# Tuning a minibinder against a Mog1p/PsbP-like protein

The starting design is a 64-residue minibinder that lays its third strand alongside a strand of a Mog1p/PsbP-like protein from Agaricomycetes.

Target: MDFIKRDLFGGAITAKTPSNLIDASFHFESLAHDNSAVSSEVYNVAVIPNDRGDDTPSAIILSGVQGVPKFNRTAPDEVQILMALYRVEHKNADLVVTFNIPTRTDDGGVVSEEGLAIARPQFDVLVKSLHITDFGLFQ

Starting binder: EKVRIKDVKASIIIDPETGDKYIKLKITFIFENGGKPPITLSIIILILDKDEEEIAEDWLTRLR

Modelled complex:
Amino acid sequence: MDFIKRDLFGGAITAKTPSNLIDASFHFESLAHDNSAVSSEVYNVAVIPNDRGDDTPSAIILSGVQGVPKFNRTAPDEVQILMALYRVEHKNADLVVTFNIPTRTDDGGVVSEEGLAIARPQFDVLVKSLHITDFGLFQ
Amino acid sequence: EKVRIKDVKASIIIDPETGDKYIKLKITFIFENGGKPPITLSIIILILDKDEEEIAEDWLTRLR
């Protein structure tokens, strides 16, 4: 387990955080910026090791939720996010895959709990099967 | 159900803390779900310190 010491409050408070959490959180916050999110919360970060013996990096999985404002809406939409980060270090590149699941909107058109329960295994299969076959994509 | 590309964006991102320059491609797919709210899938590629114009052109060619 890789941990990196992080300085908090200009070094007045320090804490260990996993390097995987730092890397995944960067991308989750980047997504929040893209969405103009008014709220952003990480639920969980984990690693799915690549046991296939190929060169695809192990996936860092993050789950969380963002409040995403919409024009002419009274409240932000609630969007559950499943994210996988594949860090291709020898190319200085990241591959990020997300499922974006709207669970609350003003008009009540939401993904049900049953739909969420289906989406999570589908994402897991996608992540475990993802194979980078041509690293020239990253030049 | 149908899968279609909703959006393709290429952009330059500068990390405000480090000044590092990244090239970013984001592809968003929509999974239509019979009148239910769609689930979207995004694929994002982020590369540090690369020639932005050549990489973006290569990515767009590969998407065809």
């Amino acid at each position: 387990m890789d941990f990196i010491k992080r300085d908090l409050f200009g070094g007045a408070i320090t804490a260990k955080t996993p390097s995987n959490l730092i890397d995944a959180s960067f991308h989750f916050e980047s997504l929040a910026h893209d969405n103009s999110a008014v709220s952003s919360e990480v639920y969980n970060v984990a690693v799915i090791p690549n046991d296939r013996g190929d060169d695809t990096p192990s996936a860092i999985i993050l789950s969380g939720v963002q409040g995403v404002p919409k024009f002419n809406r009274t409240a932000p939409d609630e969007v559950q996010i499943l994210m996988a980060l594949y860090r291709v270090e020898h190319k200085n590149a990241d591959l990020v895959v997300t499922f974006n699941i709207p669970t609350r909107t003003d008009d009540g058109g939401v993904v049900s709990e049953e739909g969420l329960a289906i989406a999570r295994p589908q994402f897991d299969v996608l992540v475990k099967s993802l194979h980078i076959t041509d690293f020239g994509l990253f030049q | 159900e149908k899968v279609r590309i909703k959006d393709v964006k290429a952009s330059i991102i500068i990390d405000p803390e480090t000044g590092d320059k990244y090239i970013k491609l984001k592809i968003t797919f929509i999974f239509e779900n019979g009148g239910k709210p769609p689930i979207t899938l995004s694929i994002i590629i982020l590369i540090l310190d690369k020639d932005e114009e050549e990489i973006a052109e290569d990515w767009l060619t590969r998407l065809r």

Binder T40, S42, I44, L46 and L48 form backbone hydrogen bonds with target N100, T98, V96, D94 and N92, respectively. Binder K24 and K26 form salt bridges with target D34, and the binder's helix lies near the target's C-terminal end.

All structures and outcomes here come from computation, with no assay behind them. Each variant is compared with the incumbent, the best design so far. Mutated residues are always the binder's.

## 1. S42N and K50A

Q: S42 pairs with the backbone of target T98, and K50 grazes F138 and Q139. Do S42N and K50A improve predicted binding?

A: It appears so, and this variant becomes the incumbent. N42 keeps the pairing and adds a hydrogen bond to T98, A50 has no lasting contact, and binder K24 gains a bond to target S30. The added bonds may explain the gain, though neither mutation is tested alone.

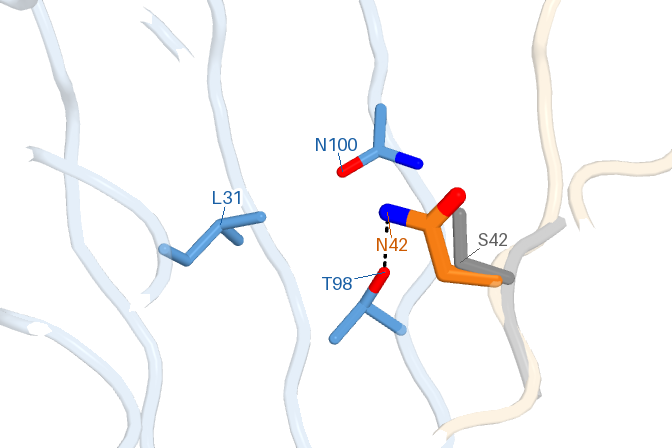
S42N near target L31, T98 and N100, with the old side chain gray, the new one orange and target residues blue. Dashes in these pictures mark polar contacts in a single prediction; a bond that most other predictions lack is treated as absent in the text.

## 2. E54N and D58H

Q: In the helix, E54 brushes target Q139, and D58 brushes G136 and L137. How is the E54N/D58H variant classified?

A: Affinity-reducing, by prediction. N54 drifts out of contact, and H58 only skims the target. Such faint contacts do not explain the decline.

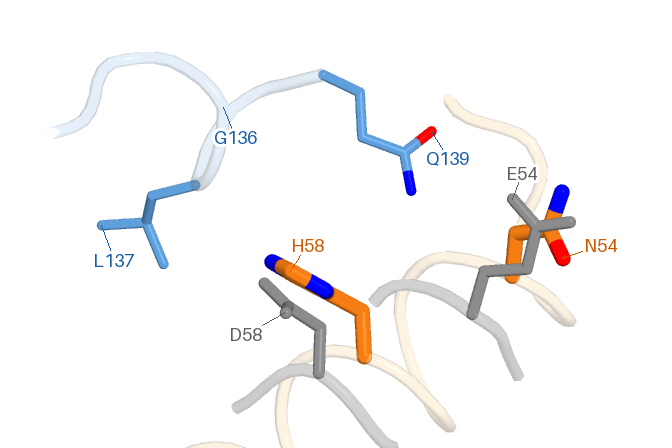
D58H and E54N with target G136, L137 and Q139.

## 3. K26E and I55T

Q: K26 forms a salt bridge with target D34, and I55 rests on Q139. Would swapping the incumbent for K26E/I55T improve our hit?

A: No, a predicted setback. Both contacts vanish, as do the bonds gained in the first variant. Glutamate probably repels D34, and threonine offers less surface for packing.

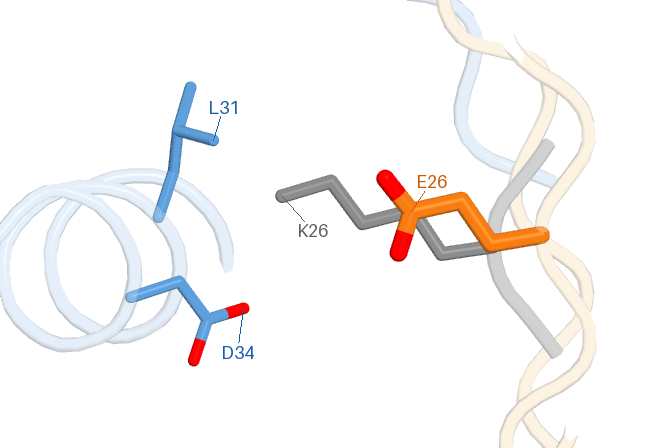
K26E with target L31 and D34.

## 4. N42F and R62Y

Q: N42 bonds to target T98, while R62 forms a salt bridge with D134 and leans on L137. Which way does predicted affinity move with N42F and R62Y?

A: Downward. F42 lies against target L31 and N100 but keeps only the backbone pairing with T98. Y62 trades the salt bridge for a hydrogen bond. The new packing apparently fails to repay the polar losses.

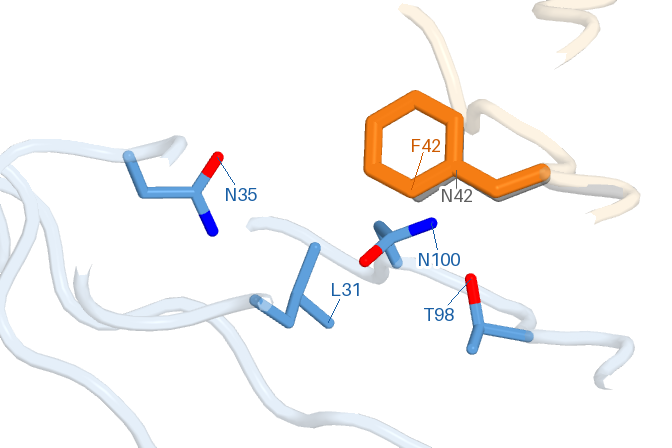
N42F with target L31, N35, T98 and N100.

## 5. K26S and I44L

Q: K26 pairs with target D34, and I44 both bonds to and presses against V96. Is K26S/I44L predicted to be the better binder?

A: No, predicted worse. L44 retains the V96 contacts, but S26 loses the salt bridge, and binder K24, T40 and N42 shed hydrogen bonds. The missing charge is a likely cause, though leucine may also suit the strand less well.

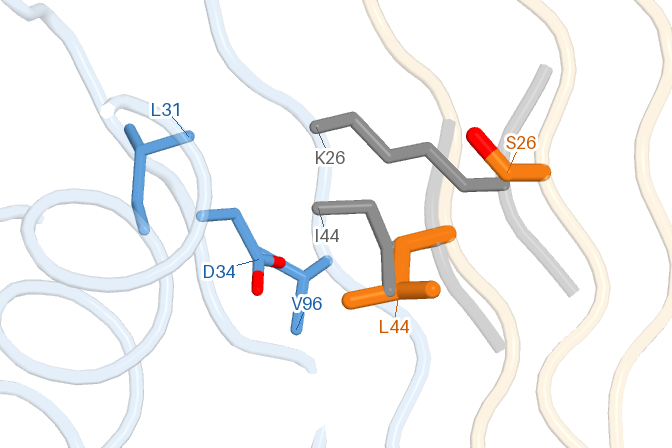
I44L and K26S with target L31, D34 and V96.

## 6. I39D and N42L

Q: I39 nestles against target I101 and V111, and N42 bonds to T98. Is the binder improved by I39D and N42L?

A: It appears not; modelled binding worsens. The binder shifts, D39 loses contact, and L42 meets target F99 instead of pairing with T98. A charge probably fits poorly in the hydrophobic patch, and leucine's side chain cannot hydrogen-bond.

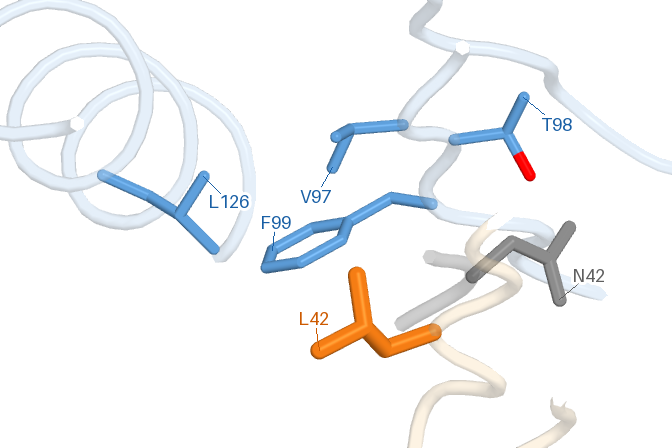
N42L with target V97, T98, F99 and L126, the old binder overlaid on the new pose.

## 7. P37A and D51E

Q: P37 sits against target P102, G109 and V110, while D51 has no regular partner. How does P37A/D51E classify?

A: Predicted neutral, so the incumbent stays. A37 still touches P102 and gains a backbone bond to G109, which may offset the lost packing. E51 remains unengaged.

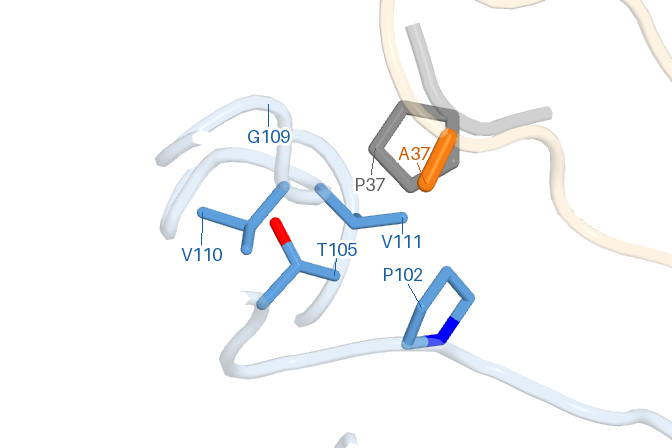
P37A with target P102, G109 and V110.

## 8. K36Y and I55A

Q: K36 grazes target V110, and I55 rests on Q139. Would switching to K36Y/I55A be an improvement?

A: No, a computed setback. Y36 merely brushes target G109 and V111, and A55 loses Q139. As with I55T, shrinking position 55 may be the cost.

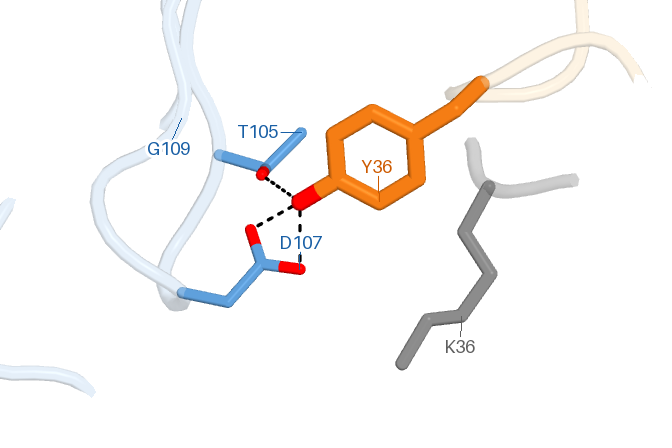
K36Y with target T105, D107 and G109.

## 9. P37Y and I44R

Q: P37 touches target P102, G109 and V110, and I44 lies against V96. Where do P37Y and I44R take predicted affinity?

A: Sharply downward. The binder can no longer be placed reliably, so its contacts are unknown. A long, charged residue in the middle of the paired strand could be disruptive, as could a bulky ring in the loop.

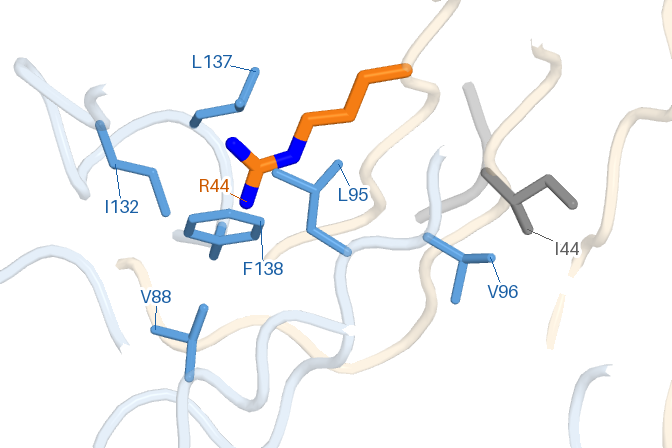
I44R with target L95, V96, L137 and F138, the variant overlaid on the earlier pose.

## 10. L48M and R62I

Q: L48 bonds to and lies against target N92, and R62 engages D134 and L137. Is L48M/R62I predicted to bind better?

A: No, predicted worse. M48 preserves the N92 contacts, whereas I62 loses the salt bridge and scarcely reaches L137. That makes position 62 the likelier cause.

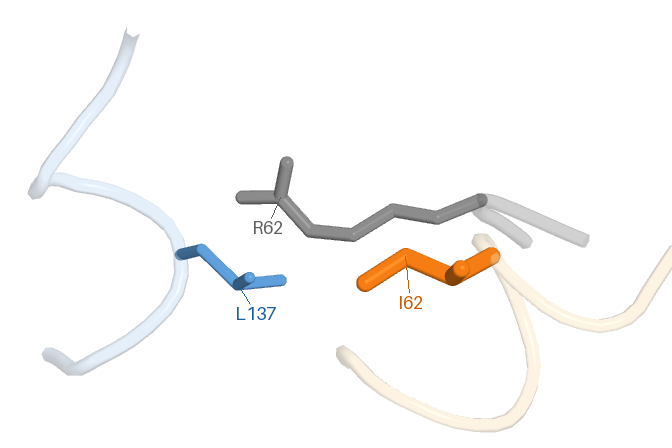
R62I with target L137, the old binder overlaid on the new pose.

## 11. N33R and L46W

Q: N33 has no lasting target contact, and L46 pairs with the backbone of target D94. Do N33R and L46W improve predicted binding?

A: It appears so, and both carry forward. W46 keeps the pairing and settles against target F26 and H27, while binder D51 gains a backbone bond to Q139. R33 finds no consistent partner, so the large ring covering the target helix is the more plausible contributor.

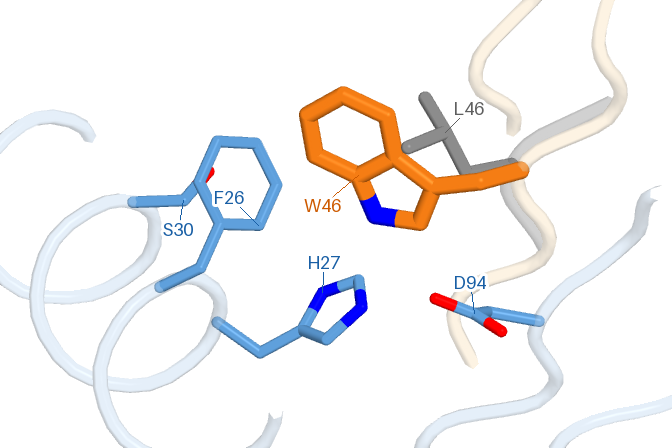
L46W with target F26, H27, S30 and D94.

## 12. K36Y and L48K

Q: K36 now has no regular contact, and L48 bonds to and lies against target N92. How is K36Y/L48K classified?

A: Predicted affinity-enhancing, making it the new incumbent. Y36 lies along a target helix at E114, G115 and I118, and binder F31 reaches F99 and Q122. K48 keeps only the backbone bond. The added packing probably helps, but Y36 did not find this site in variant 8, so its value seems to depend on the surrounding sequence.

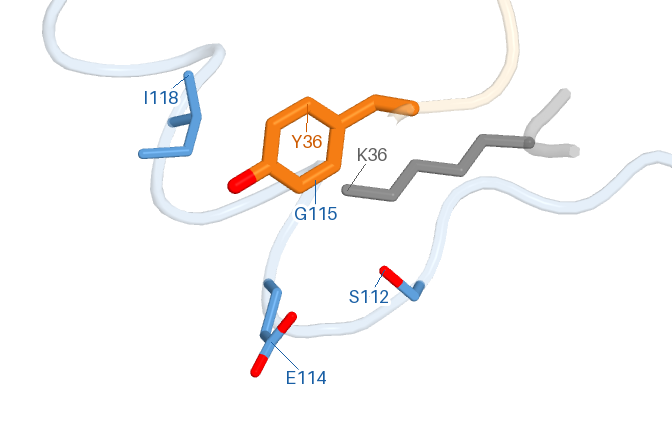
K36Y with target E114, G115 and I118, the old binder overlaid on the new pose.

## 13. I44Y and D51E

Q: I44 lies against target V96, and D51 has a backbone bond to Q139. Would adopting I44Y/D51E improve our hit?

A: No, a large predicted setback. Y44 adds contact with target L31, but the K26–D34 salt bridge and the K24–S30 bond disappear, and E51 loses Q139. The ring may crowd that polar cluster. D51E was part of a neutral variant earlier, though it had no bond to lose then.

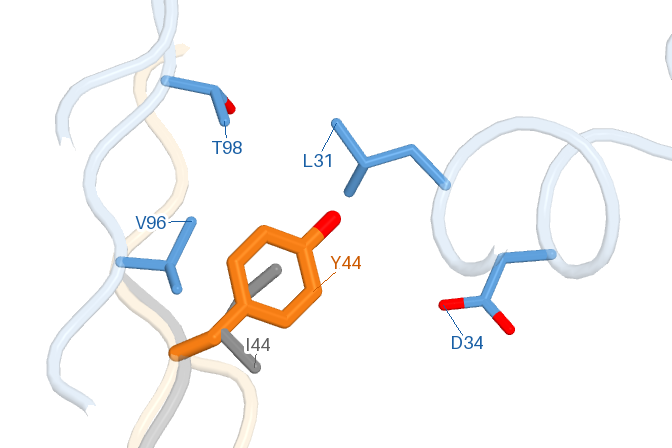
I44Y with target L31, D34, V96 and T98.

## 14. T40E and R62Y

Q: T40 bonds to target N100 through backbone and side chain, and R62 engages D134 and L137. Which way do T40E and R62Y move computed affinity?

A: Downward. E40 still pairs with and touches N100 but loses the extra hydrogen bonds. Y62 disengages, and binder W59 loses its bond to L137. Losses at either site could be responsible.

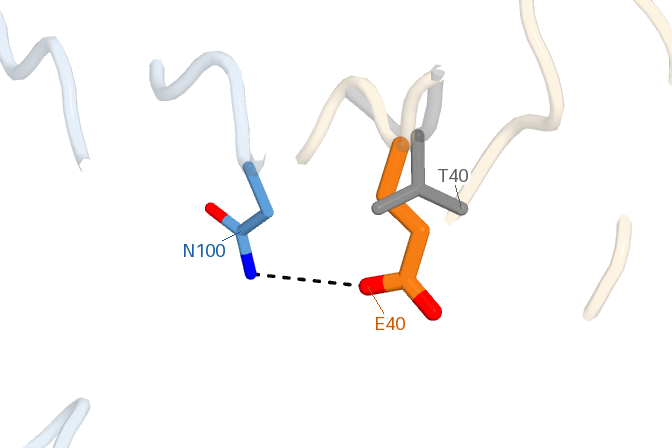
T40E with target N100.

## 15. T40E and D58N

Q: T40 bonds to target N100, and D58 skims G136 and L137. Is T40E/D58N predicted to be the better binder?

A: No, predicted comparable, and the incumbent stays. E40 keeps only the backbone pairing, while N58 bonds to the backbone of target G136 and Q139. Unlike aspartate, asparagine can donate hydrogen bonds, which may balance the loss.

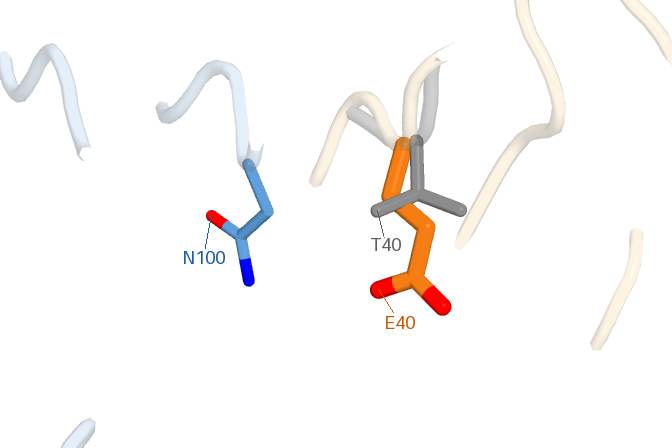
T40E with target N100.

## 16. Y36L and I39G

Q: Y36 covers target E114, G115 and I118, and I39 rests on F99 and I101. Do Y36L and I39G improve the binder?

A: It appears not; predicted binding falls steeply. L36 moves to target F99, A119 and Q122, and G39 only brushes N100 and P102. Glycine probably removes a hydrophobic anchor and loosens the strand, though losing the tyrosine may matter too.

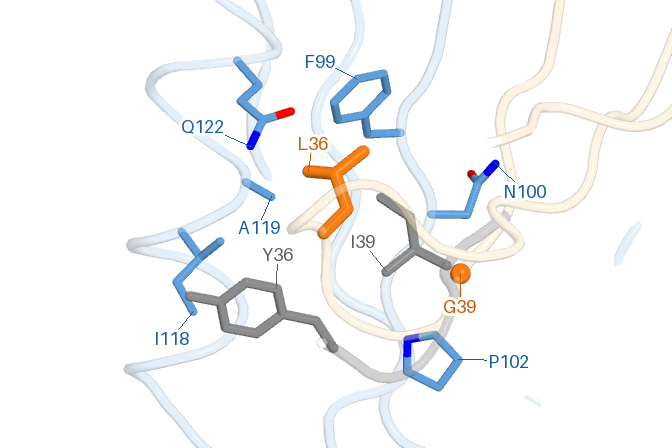
Y36L and I39G with target F99, N100, P102, I118, A119 and Q122, the old binder overlaid on the new pose.

## 17. D58N and R62Y

Q: D58 skims target G136 and L137, and R62 engages D134 and L137. How does D58N/R62Y classify?

A: Neutral, by prediction, so neither is kept. N58 again bonds to the backbone of G136 and Q139. Y62 bonds to D134 and the L137 backbone and lies against both and G136. These contacts may compensate for the salt bridge, whose removal otherwise accompanies a decline.

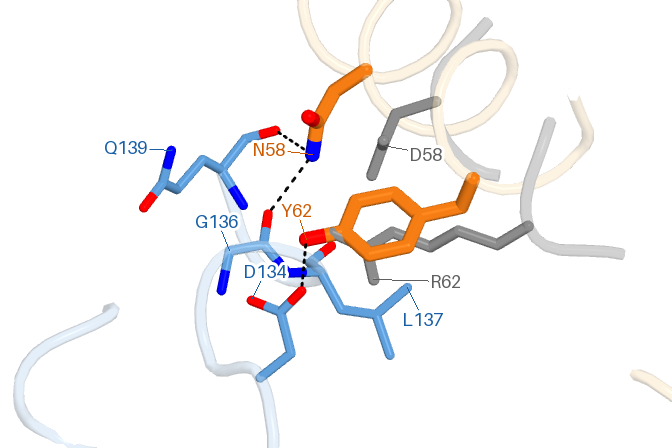
R62Y and D58N with target D134, G136, L137 and Q139.

## The best design

Variant 12 is best overall, carrying N33R, K36Y, S42N, L46W, L48K and K50A. It is predicted to bind far better than the start, with a confidently modelled interface.

Final binder: EKVRIKDVKASIIIDPETGDKYIKLKITFIFERGGYPPITLNIIIWIKDADEEEIAEDWLTRLR

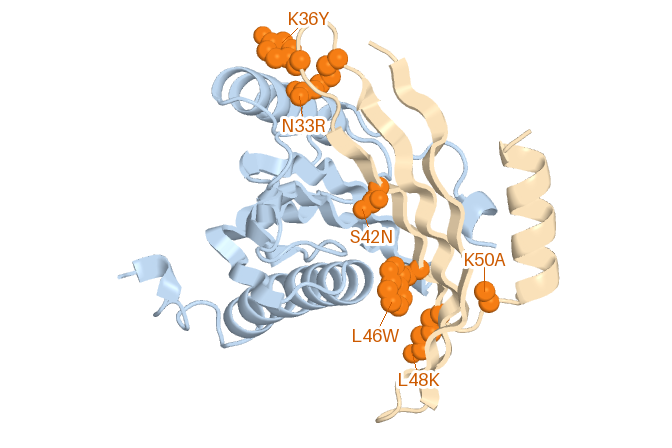
The final complex, with the target pale blue, the binder pale orange and side chains that differ from the start as orange spheres.

## What this target wants

Because mutations come in pairs, individual preferences are inferences. The predictions favor a binder strand paired with target N92 through N100, with hydrophobic isoleucine at binder positions 39 and 44 and a hydrogen-bonding asparagine at 42. They favor aromatic rings at 46, against target F26 and H27, and at 36, near I118. They also favor lysines at 24 and 26 facing target D34, isoleucine at 55 against Q139, and arginine at 62 facing D134, although tyrosine there is tolerated alongside N58.

They disfavor removing the positive charge at 26, placing aspartate or glycine at 39, making 42 hydrophobic, shrinking 55 and, especially, putting arginine or tyrosine at 44.